Biochemist: The target is an SH3 domain-containing protein from Streptomyces: MTKRSRPAAAAGLALGAALSLLGTAGTAEAAPAGTNGHATTVQAHSNLRDAPRTNSRIWGTTTKVTEAGVECYTRGQRVTAGGYTTDVWYLGTVIDYDIGHIYNNVWMWGGNVNVGADPAPGIPAC

The starting design is a 65-residue minibinder: QRKTFTIKEFIEFLFKEMKEFMEENGLKYNDAELYKYAKSMFKSLAEFFPAFKELLKQMQEQLNQ

Predicted complex (target, then binder):
């Protein structure tokens, strides 16, 4: 889009990163502290889907417990697996370091997402 | 909208954004050191989901241009 300037939020984040480079050679190694309210993991062998239902395209399948960030939830297809039933599905992003892939805006069945409850407190509905 | 990205693509996006910022502000930088910093920034961003998600959105918008 040649008509739009880069959004201010992206410029602000790039600015913060660049300033950290100038001033923080010894201080920037630590991740932000402890509680990313939506950071979690997804179980091994979980399908990363295009929609909150089992008859949707699979973009990838995890092979081990994998880092995920959850944005929001919806109630979709009710699924039973491993003695657990829920109709809650989470939209999020999955980082697979083993294959070097990031899966953006994928749906994960709630039974596979390690957020404690379905729906998890503190995660908004989409 | 694109669903998958490589980690390398994302780090290269961070590197380009940082480089652009340095140039816009007349700041000197070494490419190899800036790239190493972009890799370090990715690790930090991956643990702070809101900032990570926003940068993925910006990367996707750039790729769609």
């Amino acid at each position: 889009m040649t008509k739009r300037s880069r959004p201010a939020a992206a410029a602000g984040l790039a600015l913060g990163a660049a300033l950290s480079l100038l001033g923080t050679a010894g201080t920037a190694e630590a991740a932000p502290a402890g509680t990313n309210g939506h950071a979690t993991t997804v179980q091994a062998h979980s399908n990363l889907r295009d929609a909150p239902r089992t008859n949707s395209r699979i973009w990838g399948t995890t092979t081990k417990v994998t880092e995920a960030g959850v944005e929001c939830y919806t109630r979709g297809q009710r699924v039973t697996a491993g003695g657990y039933t829920t109709d809650v599905w989470y939209l999020g992003t999955v980082i697979d370091y083993d294959i070097g892939h990031i899966y953006n805006n994928v749906w994960m069945w709630g039974g596979n997402v390690n957020v404690g409850a379905d729906p998890a407190p503190g995660i908004p509905a989409c | 909208q694109r669903k998958t990205f490589t980690i390398k693509e994302f780090i290269e996006f961070l590197f380009k954004e940082m480089k652009e910022f340095m140039e816009e502000n007349g700041l000197k930088y070494n490419d190899a050191e800036l790239y190493k910093y972009a890799k370090s920034m990715f690790k930090s961003l991956a643990e702070f989901f809101p900032a990570f998600k926003e940068l993925l959105k910006q990367m996707q918008e750039q790729l769609n241009q």

Where does it sit?

Structural biologist: The structures and the effect of every swap are computed predictions, not measurements. The binder's short strand pairs with the target strand around Ile102 and Asn104. Its helices cover target Ile95, Tyr97 and Ile102, a patch around Gly69 and Thr93, and an alanine-rich helix, while its glutamates meet target Arg6.

Biochemist: What happens to binding with E20Q/F49I?

Structural biologist: Binder Glu20 forms a salt bridge with target Arg6, and Phe49 lies across target Gly69, Val70, Glu71 and Thr93. Predicted binding deteriorates. The binder shifts, Gln20 makes no lasting contact, and Ile49 retains only target Gly69. Losing either the charge or the broad ring could be responsible.

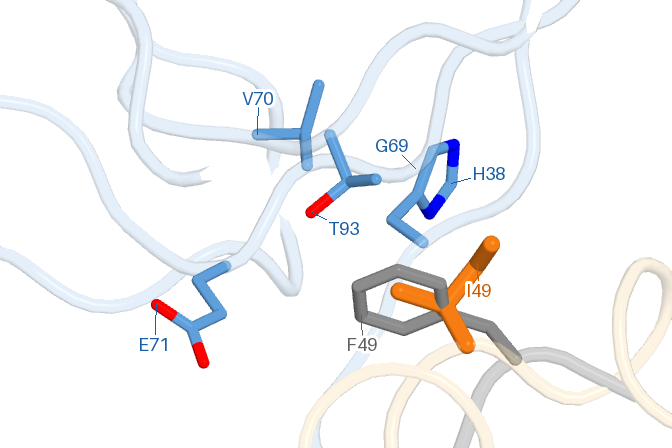
F49I near target Gly69, Val70, Glu71 and Thr93, with the old side chain gray, the new one orange and target residues blue. Each close-up shows one of several predicted models, with close polar atoms joined by dashes; the discussion ignores those that don't recur across predictions.

Biochemist: Is F48L/A51F expected to bind worse than the starting design?

Structural biologist: Binder Phe48 only grazes target Asn36, and Ala51 has no steady partner. Yes, it is predicted to bind worse. Leu48 meets target Ala31 and Phe51 reaches target Ala9 and Pro32, but the binder moves, so these contacts may come at the expense of the overall fit.

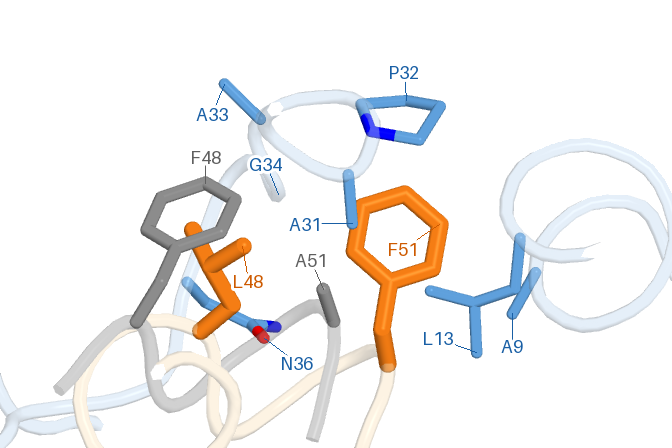
F48L/A51F near target Ala9, Ala31, Pro32 and Asn36.

Biochemist: Is L27W/F52W modelled as a stronger binder?

Structural biologist: Binder Leu27 brushes target Leu22, while Phe52 rests against target Ile95 and Ile102. No, it is predicted to be far weaker. No reliable placement emerges, so the new contacts are unknown. Tryptophan may be too bulky at either position.

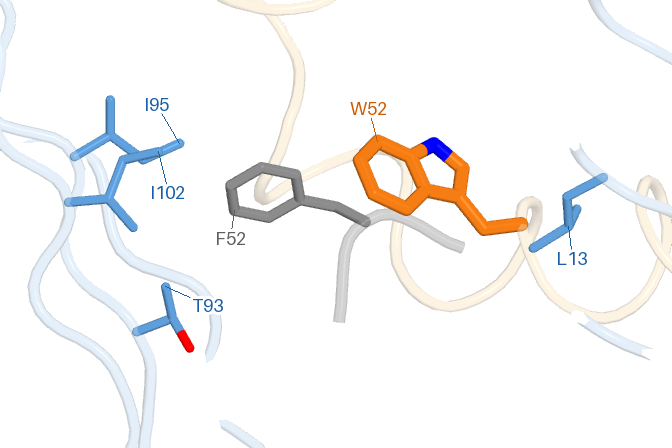
F52W laid onto the earlier design's pose, near target Ile95 and Ile102.

Biochemist: Would F5Y/F48N hurt how the binder sticks?

Structural biologist: Binder Phe5 makes a backbone hydrogen bond with target Ile102 and leans on target Asn104; Phe48 hardly reaches the target. No, it should help, according to the prediction. Tyr5 keeps both interactions and Asn48 has no steady partner, so the contacts don't explain the gain. This becomes the best design so far, and both swaps carry forward.

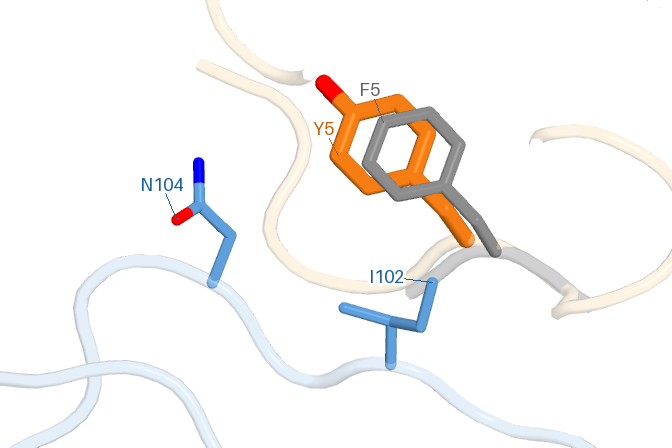
F5Y beside target Ile102 and Asn104.

Biochemist: After F10L/L14F, is it predicted to bind more or less avidly?

Structural biologist: Binder Phe10 sits against target Ile102, and Leu14 makes no consistent contact. Much less avidly, the prediction suggests. Leu10 still touches target Ile102 and Phe14 reaches target Leu13, but binder Lys53 loses its hydrogen bond to target Thr93. Perhaps leucine fills the space at position 10 less well.

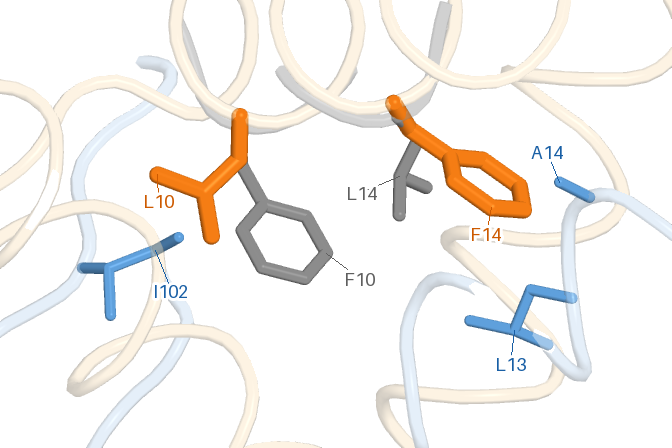
F10L/L14F near target Leu13, Ala14 and Ile102.

Biochemist: What does T4I/M41A do to binding?

Structural biologist: Binder Thr4 touches target Tyr103, while Met41 has no steady target contact in the best design so far. Predicted binding deteriorates sharply, with no trustworthy arrangement of the complex. Trimming methionine to alanine might undermine the binder's own packing, though this pair can't establish that.

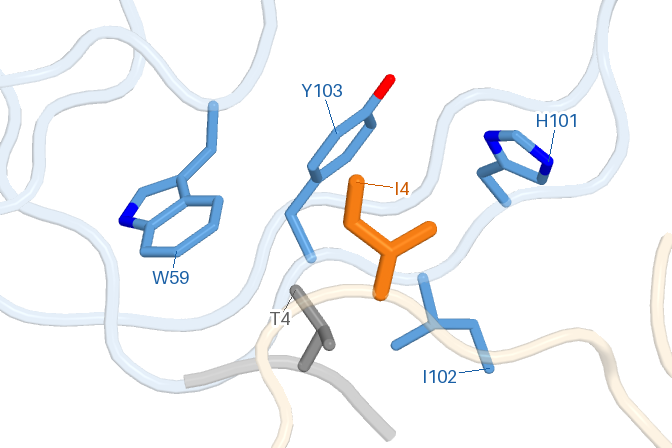
T4I near target Trp59, His101 and Tyr103.

Biochemist: Is Y5M/F49T predicted to bind worse than the best design so far?

Structural biologist: Binder Tyr5 engages target Ile102 and Asn104, and Phe49 here covers target Gly37, Gly69 and Thr93. Yes, worse binding is expected. In a shifted pose, Met5 keeps the backbone bond but leans on target Ile102 instead of Asn104, and Thr49 merely skims target Asn36. Again, a smaller residue at 49 seems unable to span its patch.

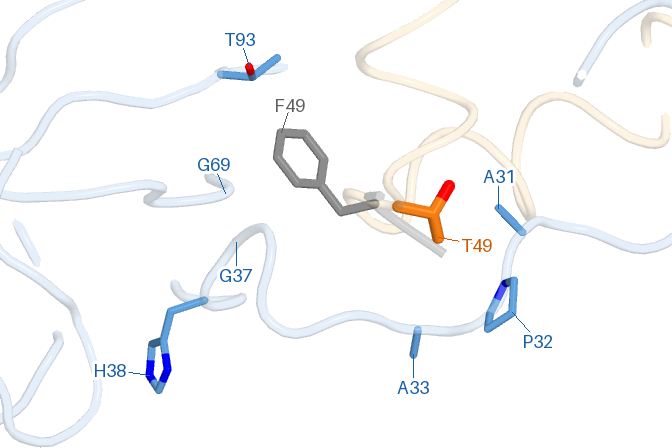
F49T near target Gly37, Gly69 and Thr93.

Biochemist: Is P50K/L56Q expected to make a stronger binder?

Structural biologist: Binder Pro50 touches target Asn36, and Leu56 nestles against target Ile102 and Asn104. No, a far weaker one, as modelled. Lys50 retains its neighbor and Gln56 hydrogen-bonds to target Asn104, but binder Tyr5 and Phe10 lose their packing against target Asn104 and Ile102, respectively. Binder Lys16 also comes near the like-charged target Arg4. A polar amide may unsettle the hydrophobic cluster.

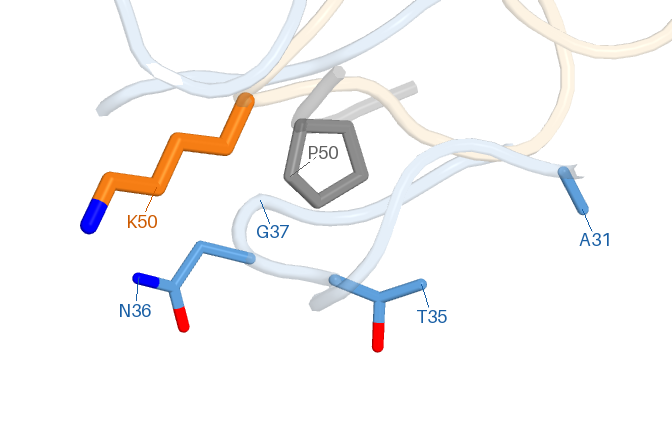
P50K near target Thr35, Asn36 and Gly37.

Biochemist: Would T4I/L14F hurt binding?

Structural biologist: Binder Thr4 rests on target Tyr103, and Leu14 has no regular partner. No, it's predicted to help. The pose adjusts, with Ile4 contacting target His101 and Tyr103, Phe14 contacting target Ala10 and Leu13, and binder Phe42 gaining target Ile95 and Ile102. Broader nonpolar packing probably accounts for it, and both swaps join the best design so far. Their earlier setbacks now cast suspicion on the accompanying M41A and F10L.

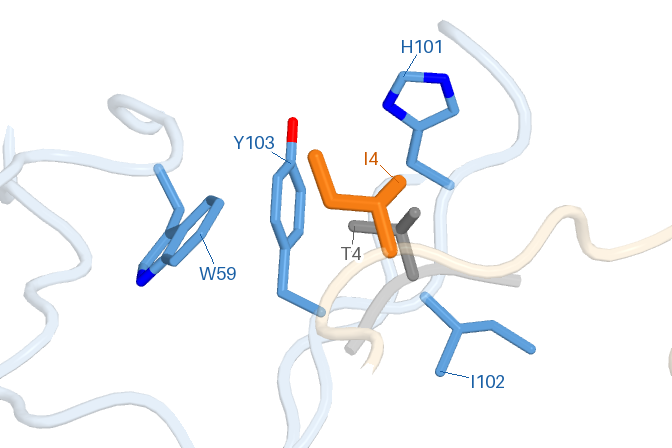
T4I beside target His101, Ile102 and Tyr103.

Biochemist: Is predicted binding more or less avid after L56N/Q58V?

Structural biologist: Binder Leu56 now lies against target Asn104, and Gln58 against target Pro7. Less avid, by the prediction. The binder shifts, Asn56 hydrogen-bonds to target Asn104, and Val58 meets target Arg6. Binder Lys53 loses its bonds to target Asn104 and Asn105, and binder Tyr5 its packing. An amide at 56 again appears to be a poor substitute for leucine.

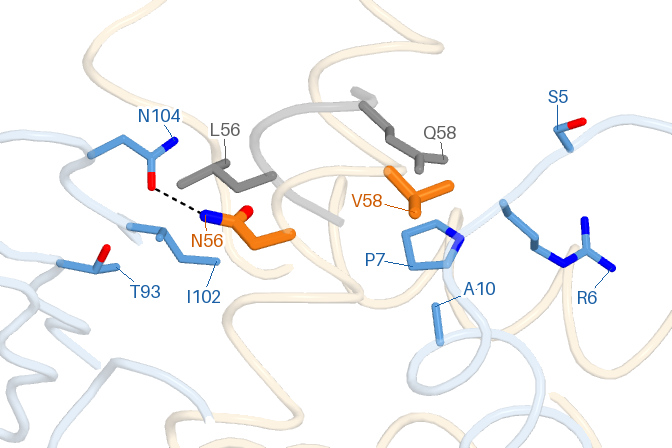
L56N/Q58V near target Arg6, Pro7 and Asn104.

Biochemist: What happens when the binder carries L27Y/F49Y?

Structural biologist: Binder Leu27 just brushes target Ala18, while Phe49 spans target Gly69, Val70, Glu71 and Thr93. Predicted binding stays about level, so neither swap is kept. Tyr27 has no stable contact. Tyr49 covers much the same patch and hydrogen-bonds to target Glu71, Thr93 and the Gly69 backbone. Those bonds may only repay the cost of taking the hydroxyl out of water.

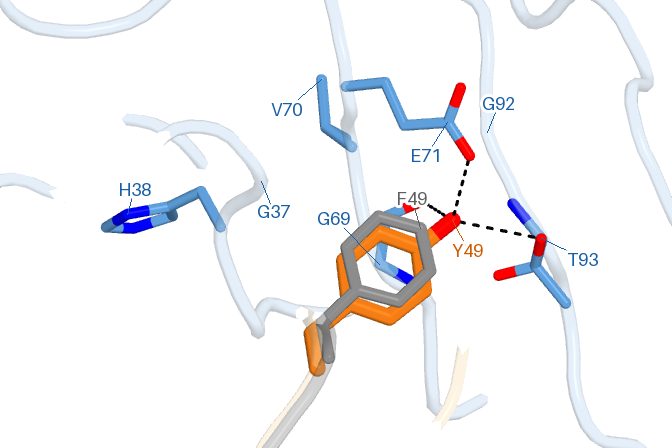
F49Y near target Gly37, Gly69, Glu71 and Thr93.

Biochemist: Should we expect worse binding from F10T/L45K?

Structural biologist: Binder Phe10 contacts target Ile102, and Leu45 lightly touches target Ala9 and Leu13. Yes, the prediction is worse. Thr10 still reaches target Ile102 in an altered pose, Lys45 finds no steady partner, and binder Phe42 loses target Ile95. As with leucine at 10, touching the target may not replace the ring's bulk, although Lys45 could contribute.

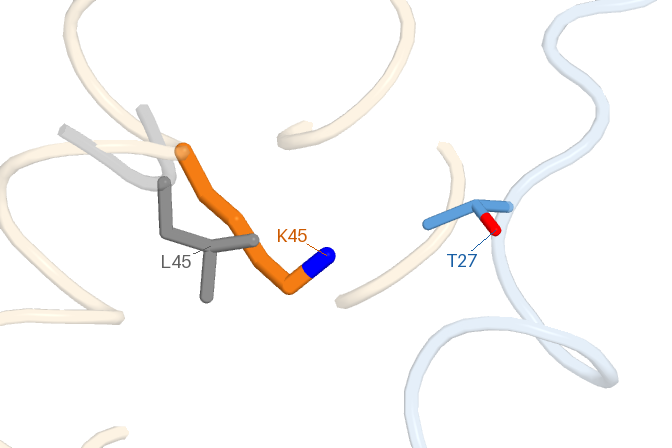
L45K near target Thr27, with the old binder laid onto the new pose.

Biochemist: Is Q1Y/K3V predicted to be stronger than the best design so far?

Structural biologist: Binder Gln1 grazes target Asn105. Binder Lys3 forms a salt bridge with target Asp50, lies on target Trp59, and hydrogen-bonds to the target backbone at Asn104 and Asn105. No, it's computed to be weaker. Tyr1 makes no lasting contact, and Val3 keeps only the target Trp59 and Asn104 interactions. Lysine's reach and charge probably matter.

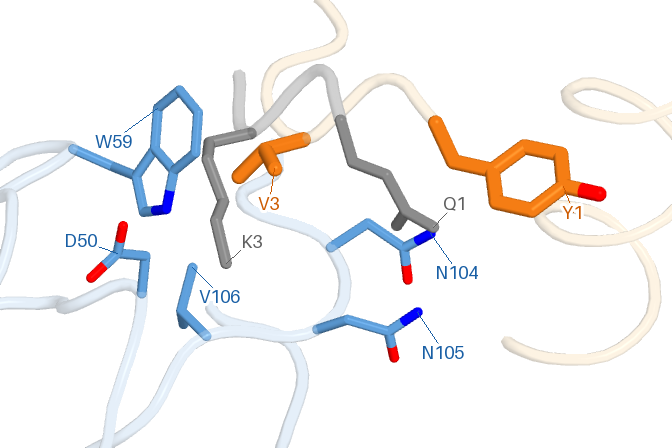
Q1Y/K3V near target Asp50, Trp59, Asn104 and Asn105.

Biochemist: Would K43W/F49S hurt its grip?

Structural biologist: Binder Lys43 rests on target Tyr97, and Phe49 on the patch around target Gly69. Yes, it's predicted to hurt badly. The binder's position is too uncertain to read contacts. Serine would fit the pattern of smaller residues faring poorly at 49, but the tryptophan may share the blame.

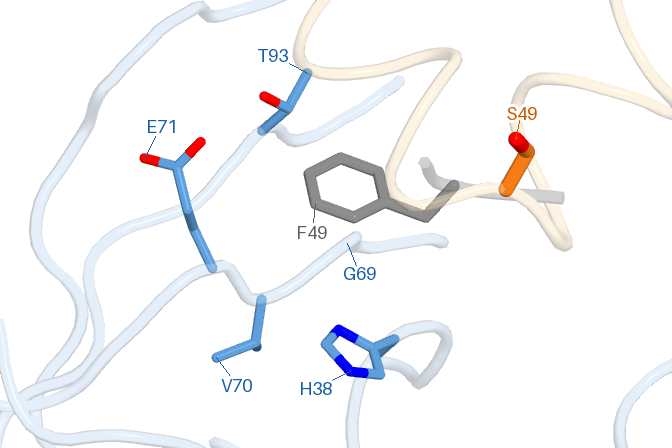
F49S laid onto the earlier design's pose, near target Gly69, Glu71 and Thr93.

Biochemist: After E17K/F52Y, is it expected to bind more or less avidly?

Structural biologist: Binder Glu17 forms salt bridges with target Arg4 and Arg6, and Phe52 contacts target Ile95 and Ile102. Less avidly, as modelled. The binder repositions, with Lys17 touching target Leu22 instead of the arginines, while Tyr52 keeps both isoleucines. Charge reversal is a plausible cause, though a hydroxyl beside nonpolar residues could also cost something.

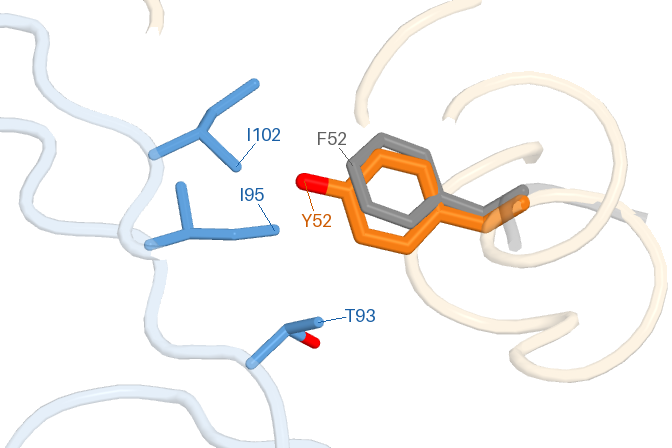
F52Y near target Thr93, Ile95 and Ile102, with the old binder laid onto the new pose.

Biochemist: What happens to binding with F21V/L55E?

Structural biologist: Binder Phe21 touches target Arg6, Ala11, Ala14 and Leu15, and Leu55 touches target Pro7. Binding is expected to stay roughly level, so the swaps aren't carried forward. Val21 keeps all but target Ala11, and Glu55 scarcely reaches target Ala10. Binder Glu54 takes over target Pro7 and binder Lys53 gains a salt bridge to target Glu71, which may compensate.

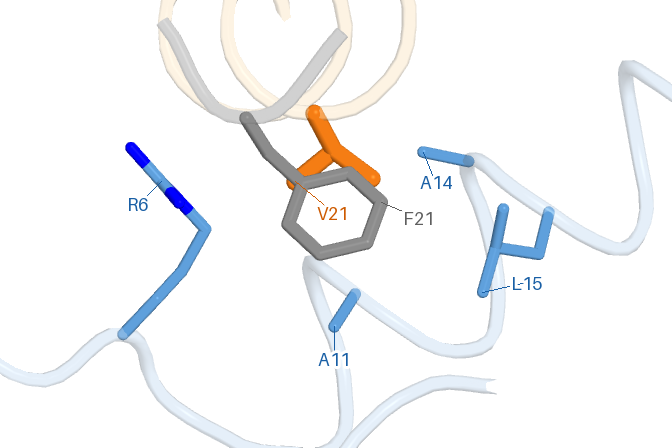
F21V near target Arg6, Ala11, Ala14 and Leu15.

Biochemist: Which design comes out best overall?

Structural biologist: The one carrying T4I/F5Y/L14F/F48N, which has a confidently modelled interface and is predicted to bind far better than the start: QRKIYTIKEFIEFFFKEMKEFMEENGLKYNDAELYKYAKSMFKSLAENFPAFKELLKQMQEQLNQ

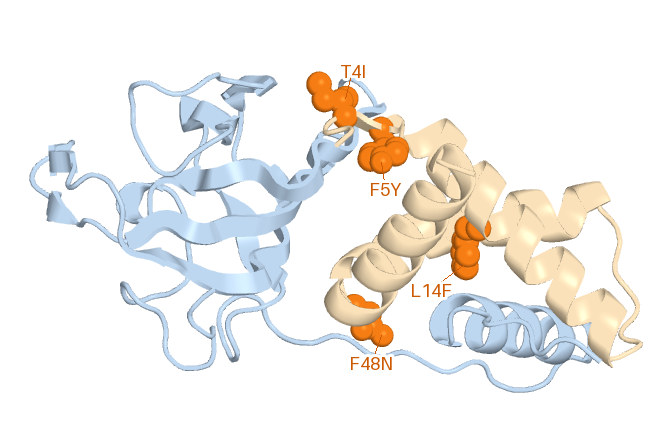
The whole final complex, with the target pale blue, the binder pale orange and the side chains that differ from the start as orange spheres.

Biochemist: So what does this target want from a binder?

Structural biologist: Swaps come in pairs, so preferences at single positions are inferences. The predictions favor a binder strand paired with the target's, with Lys3 reaching target Asp50, Ile4 over target His101 and Tyr103, and Tyr5 beside target Asn104. They favor hydrophobic binder residues Ile7, Phe10, Phe42 and Phe52 around target Ile102, with leucine nearby at binder position 56. Position 49 suits a broad ring, either phenylalanine or tyrosine. Toward the target's N-terminus, they favor binder Phe14 against target Ala10 and Leu13, and binder glutamates 17 and 20 facing target Arg4 and Arg6.

Binder positions 21 and 55 look more forgiving. The predictions argue against shrinking residues 10, 41 or 49, enlarging Phe52, putting an amide at 56, or giving up the charges at 3, 17 and 20. Extra hydrogen bonds are no guarantee of better predicted binding, especially when nonpolar packing is lost to make them.